# Refining a minibinder against an acylphosphatase

The target is an acylphosphatase from Actinomycetes, an enzyme that hydrolyses acyl phosphates. The site consists mainly of a glycine-rich loop, the helix after it and a neighbouring loop.

Target sequence: MSDTEPADLAASPVRLTAWVHGHVQGVGFRWATRTKALDFGLVGFASNYPDGRVLVVAEGREDATDALLAWLRSGDTPGRVDTVVDSVTGPRGGYDGFDTR

Starting binder, 87 residues: SEEEKEKRRKELEEAYEKFKKEMEEIKKKNPEFSEEVKEVLKPFLEDLMKIMGVDFDPEDEIEDLKGKDVDEIIEDQESMVDYLKRQ

The binder faces the site with its third and fourth helices and nearby loops. All structures and outcomes here are computed, not measured. Each mutant is made from the incumbent, the best design so far, and its substitutions carry forward only if it improves on that design.

## 1. R86H

Arg86, on the binder's fourth helix, forms a salt bridge with target Asp76 and a hydrogen bond to the backbone of target Thr77. With R86H, predicted binding is down against the incumbent. Histidine keeps neither contact, probably because it is shorter and mostly uncharged.

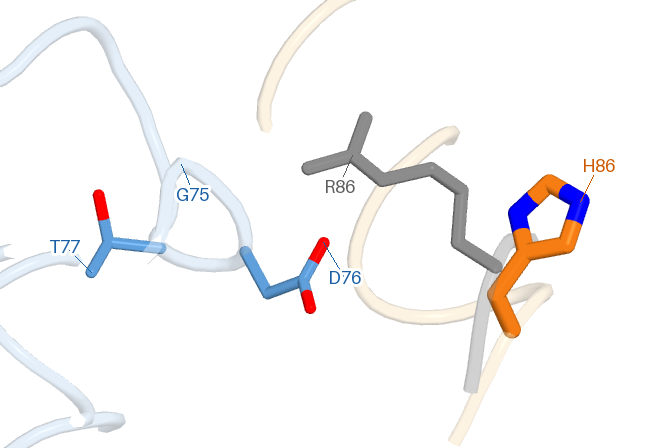
R86H, with the old side chain in gray, the new one in orange, and target Gly75, Asp76 and Thr77 in blue. Each close-up shows one of several predicted models, with close polar atoms joined by dashes; the description keeps to bonds found in a majority of the models.

## 2. S79L

Binder Ser79, also on the fourth helix, just grazes target Val27 and Gly79. Following S79L, the design is predicted to bind more strongly and becomes the incumbent. Leucine rests against both residues, likely burying nonpolar surface that serine is too small to cover.

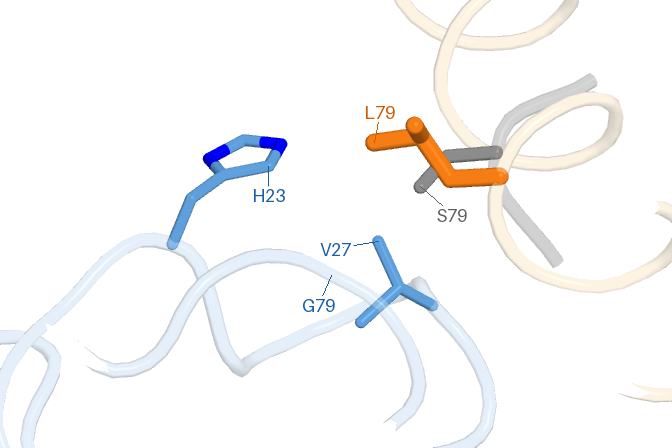
S79L beside target His23, Val27 and Gly79.

## 3. R8K

Arg8, on the binder's first helix, has no lasting contact with the target. For R8K, we'd expect binding on par with the incumbent's. Lysine keeps the charge and likewise sits away from the interface.

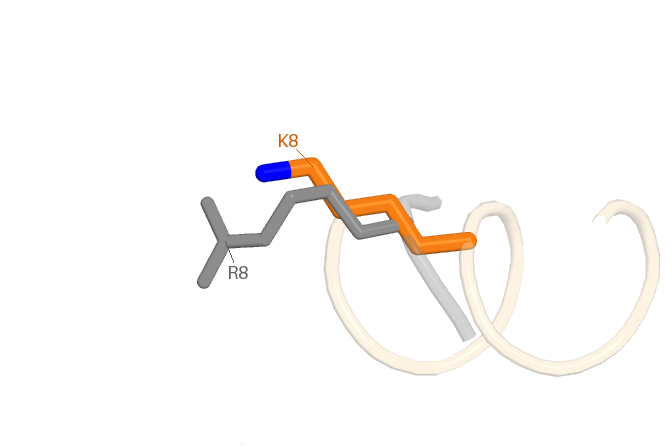
R8K, with no target residue near enough to draw.

## 4. V54A+K68M

In the binder's loops, Val54 leans on target Trp31 and Lys68 hydrogen-bonds to the backbone of target Gln25. Put simply, V54A+K68M makes the modelled binding far weaker. Alanine still touches Trp31, whereas methionine loses the hydrogen bond. That points toward position 68, though the pair doesn't isolate it.

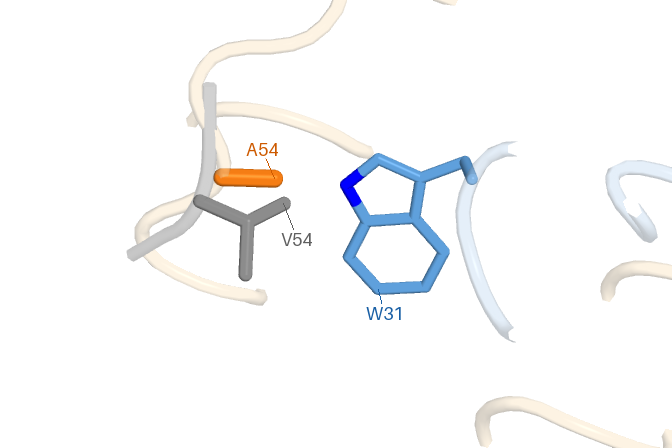
V54A beside target Trp31.

## 5. Q87D

Gln87, the binder's C-terminal residue, has no regular partner on the target. Under Q87D, the interface is predicted to weaken. Aspartate finds no partner either, so the contacts don't explain the loss.

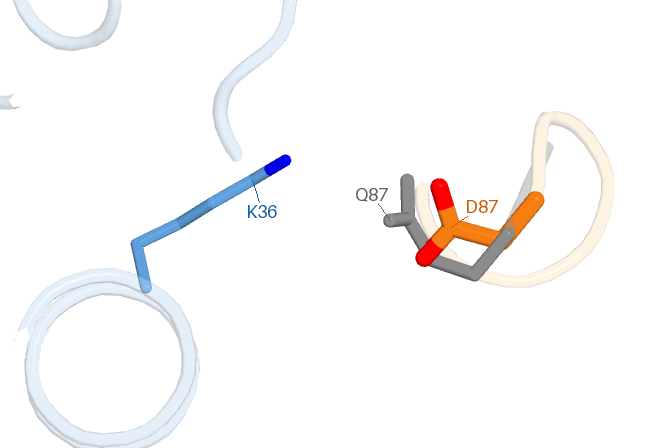
Q87D beside target Lys36.

## 6. V54I

This substitution adds a carbon to binder Val54, which lies against target Trp31. With V54I, computed binding is about level with the incumbent's. Isoleucine meets the same ring, and its extra bulk apparently adds little.

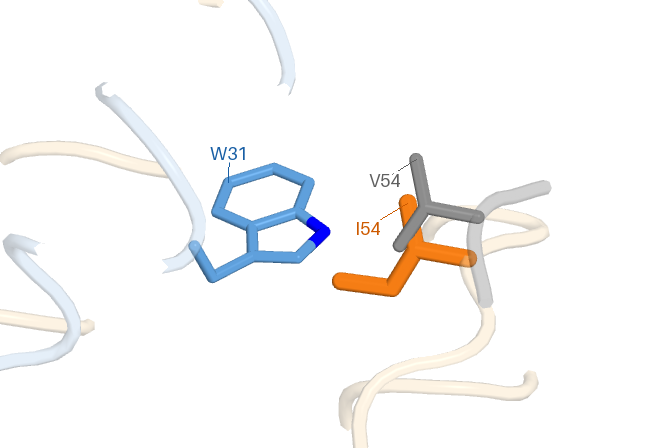
V54I beside target Trp31.

## 7. K68Y

Tyrosine replaces binder Lys68, the hydrogen-bond donor to the backbone of target Gln25. Following K68Y, the design is predicted to bind far more weakly. The complex can't be modelled reliably, leaving no contacts to interpret, but a rigid ring may be a poor substitute for a flexible amine.

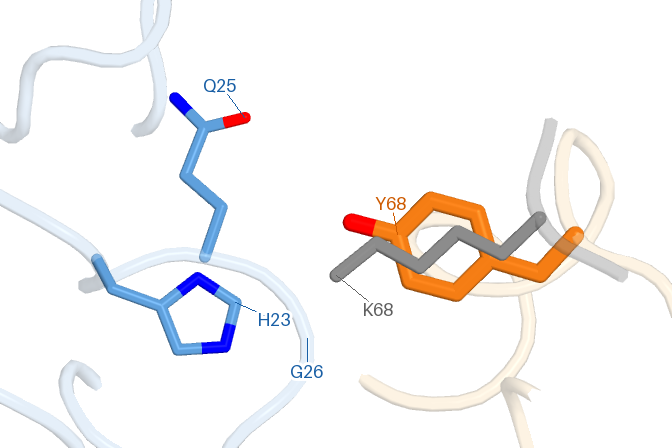
K68Y with target His23, Gln25 and Gly26.

## 8. M49K+M80F

Met49, on the binder's second helix, makes no persistent target contact, while Met80, on the fourth, covers target Val27 and Gly28. For M49K+M80F, we'd expect stronger binding than the incumbent's, so both substitutions join S79L.

Phe80 keeps methionine's contacts and also reaches target Trp31, which gains a hydrogen bond from binder Asp55. Lys49 stays off the target. A flat ring lying over glycine and against tryptophan is a plausible explanation, but the two substitutions aren't tested separately.

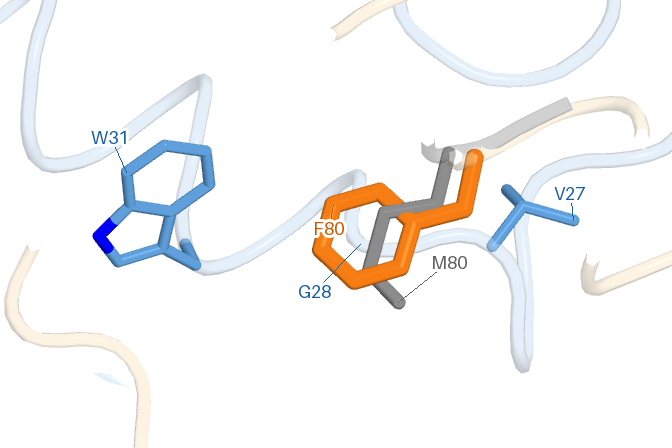
M80F beside target Val27, Gly28 and Trp31.

## 9. F80W

Binder Phe80 now spans target Val27, Gly28 and Trp31. Enlarging it with F80W is predicted to make the binder hold less tightly. Tryptophan touches the same residues, but the hydrogen bonds from binder Asp55 to target Trp31 and from binder Glu61 to the target's Gly28 backbone disappear. The larger ring may disturb the surrounding fit.

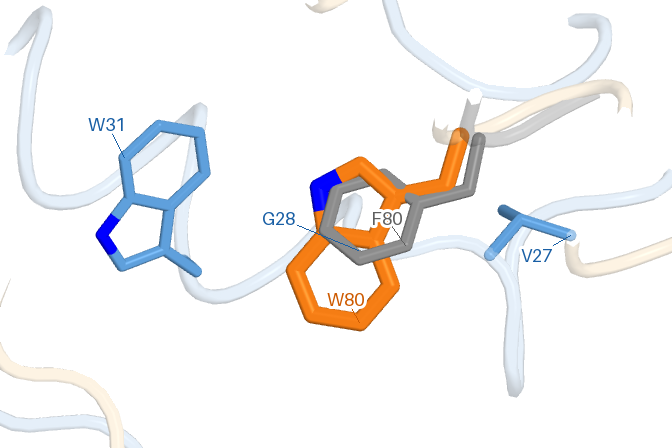
F80W beside target Val27, Gly28 and Trp31.

## 10. V54G

Glycine removes the side chain that binder Val54 sets against target Trp31. Under V54G, the modelled interface is about as strong as before. Gly54 only brushes the ring, and binder Glu61 loses its bond to target Gly28, so neither interaction seems essential.

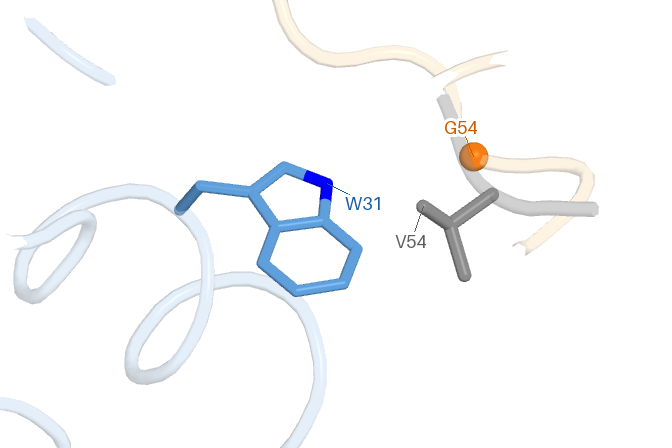
V54G beside target Trp31.

## 11. F56I+Y83W

Binder Phe56, in a loop, touches target Trp31, and Tyr83, on the fourth helix, nestles among target Ala32, Trp71, Asp76, Thr77 and Pro78. With F56I+Y83W, predicted binding falls far below the incumbent's.

Ile56 still meets Trp31. Trp83 keeps tyrosine's neighbours, adding Trp31 and a hydrogen bond to the target's Asp76 backbone, and binder Asp60 gains a salt bridge with target Arg30. However, binder Asp55, Glu61 and Asp64 lose contacts with target Trp31, Gly28 and Gly26, respectively. Strain from the indole or loss of the Phe56 ring could be responsible.

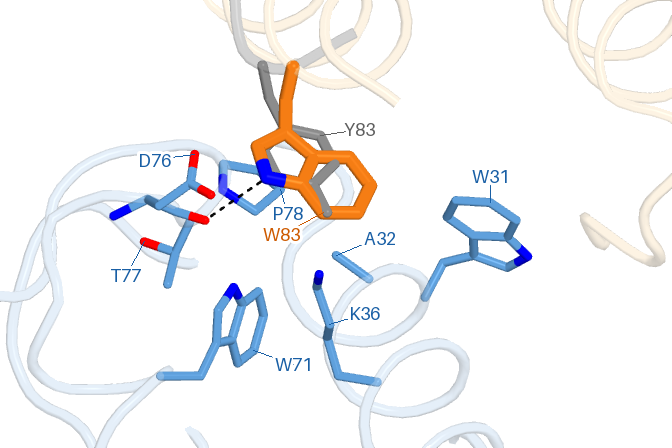
Y83W among target Trp31, Ala32, Trp71, Asp76, Thr77 and Pro78.

## 12. D60E+F80L

In the incumbent, Asp60 on the third helix only skims target Arg30 and Thr100, while Phe80 covers target Val27, Gly28 and Trp31. Following D60E+F80L, the design is predicted to bind about as strongly as before. Glu60 lies along Arg30, forms a salt bridge with it and hydrogen-bonds to Thr100, but Leu80 retains only Val27. A polar gain may offset a packing loss.

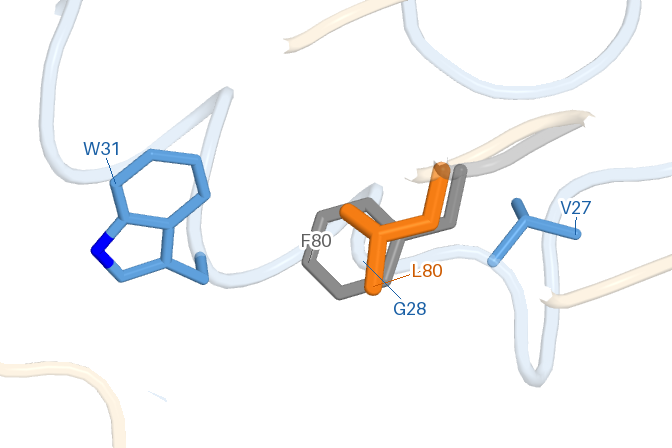
F80L beside target Val27, Gly28 and Trp31.

## 13. K68I

Here binder Lys68, which bonds to the backbone of target Gln25, becomes a branched hydrophobic residue. For K68I, we'd expect much weaker binding than the incumbent's. Isoleucine makes no stable contact, and a new bond from binder Asp64 to the target's Gly26 backbone doesn't compensate. The missing amine is the likely cause, consistent with the methionine and tyrosine mutants.

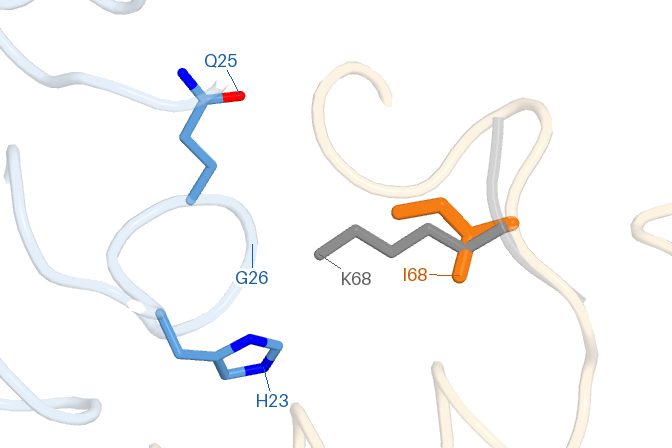
K68I beside target His23, Gln25 and Gly26.

## 14. D64Y+F80D

Asp64, on the binder's third helix, touches target Gly26, pairs with Arg30 and hydrogen-bonds to Asn48. Binder Phe80 sits over target Val27, Gly28 and Trp31. Put simply, D64Y+F80D is predicted to loosen binding greatly. No dependable bound arrangement emerges. Crowding a polar site with tyrosine and placing a charge on a nonpolar patch could each be costly.

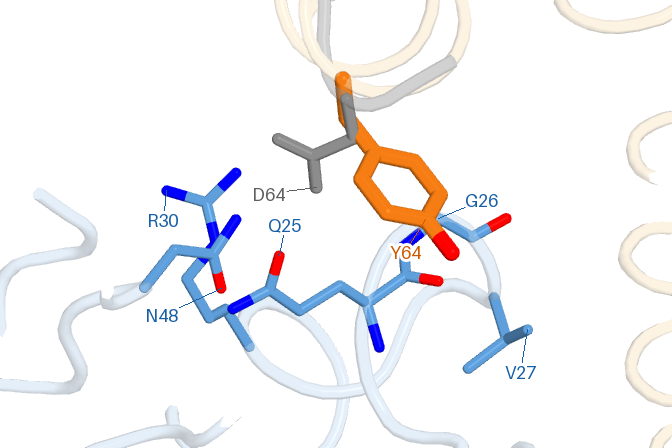
D64Y, laid onto the earlier design's pose, with target Gln25, Gly26, Val27, Arg30 and Asn48.

## 15. R86Y

Tyrosine takes the place of binder Arg86, the partner of target Asp76 and the Thr77 backbone. Under R86Y, the computed interface becomes far weaker. Like histidine, tyrosine holds neither contact, suggesting that this site depends on arginine's charge and reach.

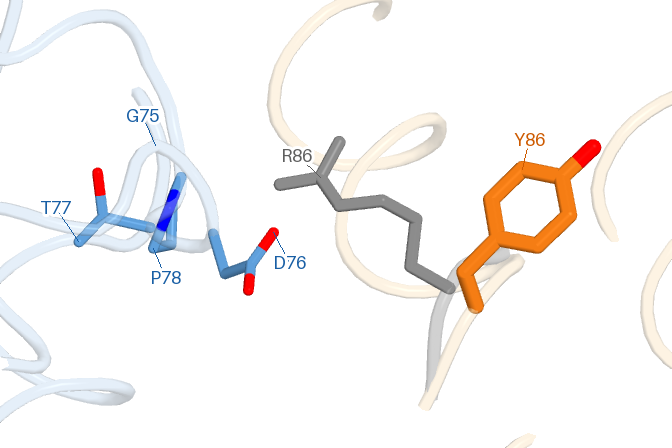
R86Y beside target Gly75, Asp76, Thr77 and Pro78.

## 16. V54Y+F80W

Binder Val54 and Phe80 both touch target Trp31, and Phe80 also covers Val27 and Gly28. With V54Y+F80W, predicted binding is roughly level with the incumbent's.

Tyr54 lies against Trp31, while Trp80 keeps only Val27 and Gly28. Binder Asp55 loses its bond to Trp31 and its salt bridge with target Arg34, and binder Glu61 lets go of Gly28. Since F80W alone does worse, Tyr54 seems to compensate, perhaps through aromatic packing.

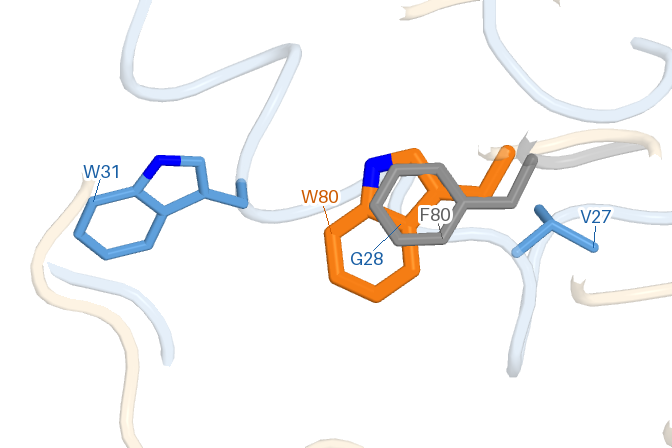
F80W beside target Val27, Gly28 and Trp31.

## 17. K68L+R86M

Binder Lys68 bonds to target Gln25, and binder Arg86 to target Asp76 and Thr77. Following K68L+R86M, the design is expected to bind much more weakly. Neither replacement engages the target, although binder Asp64 gains a bond to the target's Gly26 backbone. Both lost cationic groups probably matter, given the single substitutions at these positions.

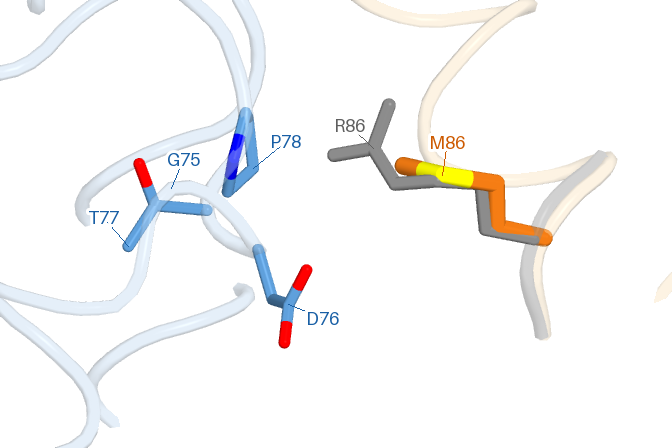
R86M beside target Gly75, Asp76, Thr77 and Pro78.

## 18. D69T

Binder Asp69 follows Lys68 in the loop and has no sustained target contact. For D69T, we'd expect binding similar to the incumbent's. Threonine is equally unengaged, so this charge appears dispensable.

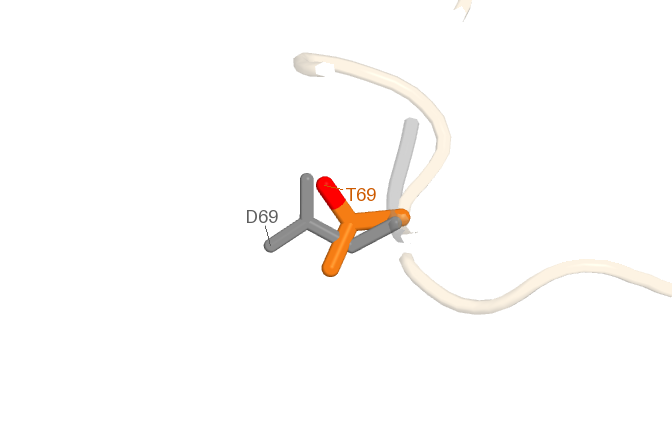
D69T, with no target residue near enough to draw.

## The final design

The best design carries M49K+S79L+M80F. It is predicted to bind far better than the starting binder, and its interface is modelled with confidence.

Final sequence: SEEEKEKRRKELEEAYEKFKKEMEEIKKKNPEFSEEVKEVLKPFLEDLKKIMGVDFDPEDEIEDLKGKDVDEIIEDQELFVDYLKRQ

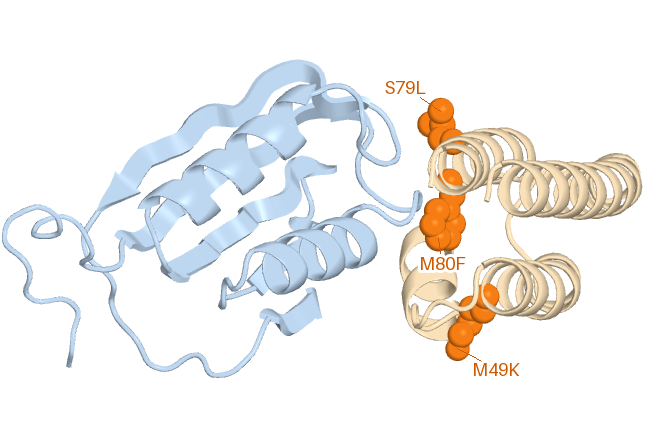
The final complex, with the target in pale blue, the binder in pale orange and the side chains that differ from the start as orange spheres.

## What this target wants

The predictions favor a hydrophobic centre over target Val27, Gly28 and Trp31, with leucine at binder position 79 and phenylalanine at 80. Tryptophan at 80 does worse alone, and both it and leucine break even only alongside another substitution. Binder Phe56, Tyr83 and Leu84 extend this packing, and the first two fare badly when replaced together.

Around that centre, the predictions favor long, positively charged binder side chains: Lys68 for the backbone of target Gln25, and Arg86 for target Asp76 and Thr77. Binder Asp64 and Asp55 supply acidic partners for target Arg30 and Arg34, though neither is tested alone. Binder position 54 is permissive, and positions 8 and 69 tolerate the substitutions tried.

The changes to avoid, on these predictions, are aromatic or aliphatic residues at 68 or 86, aspartate at 87, and tyrosine at 64 combined with aspartate at 80.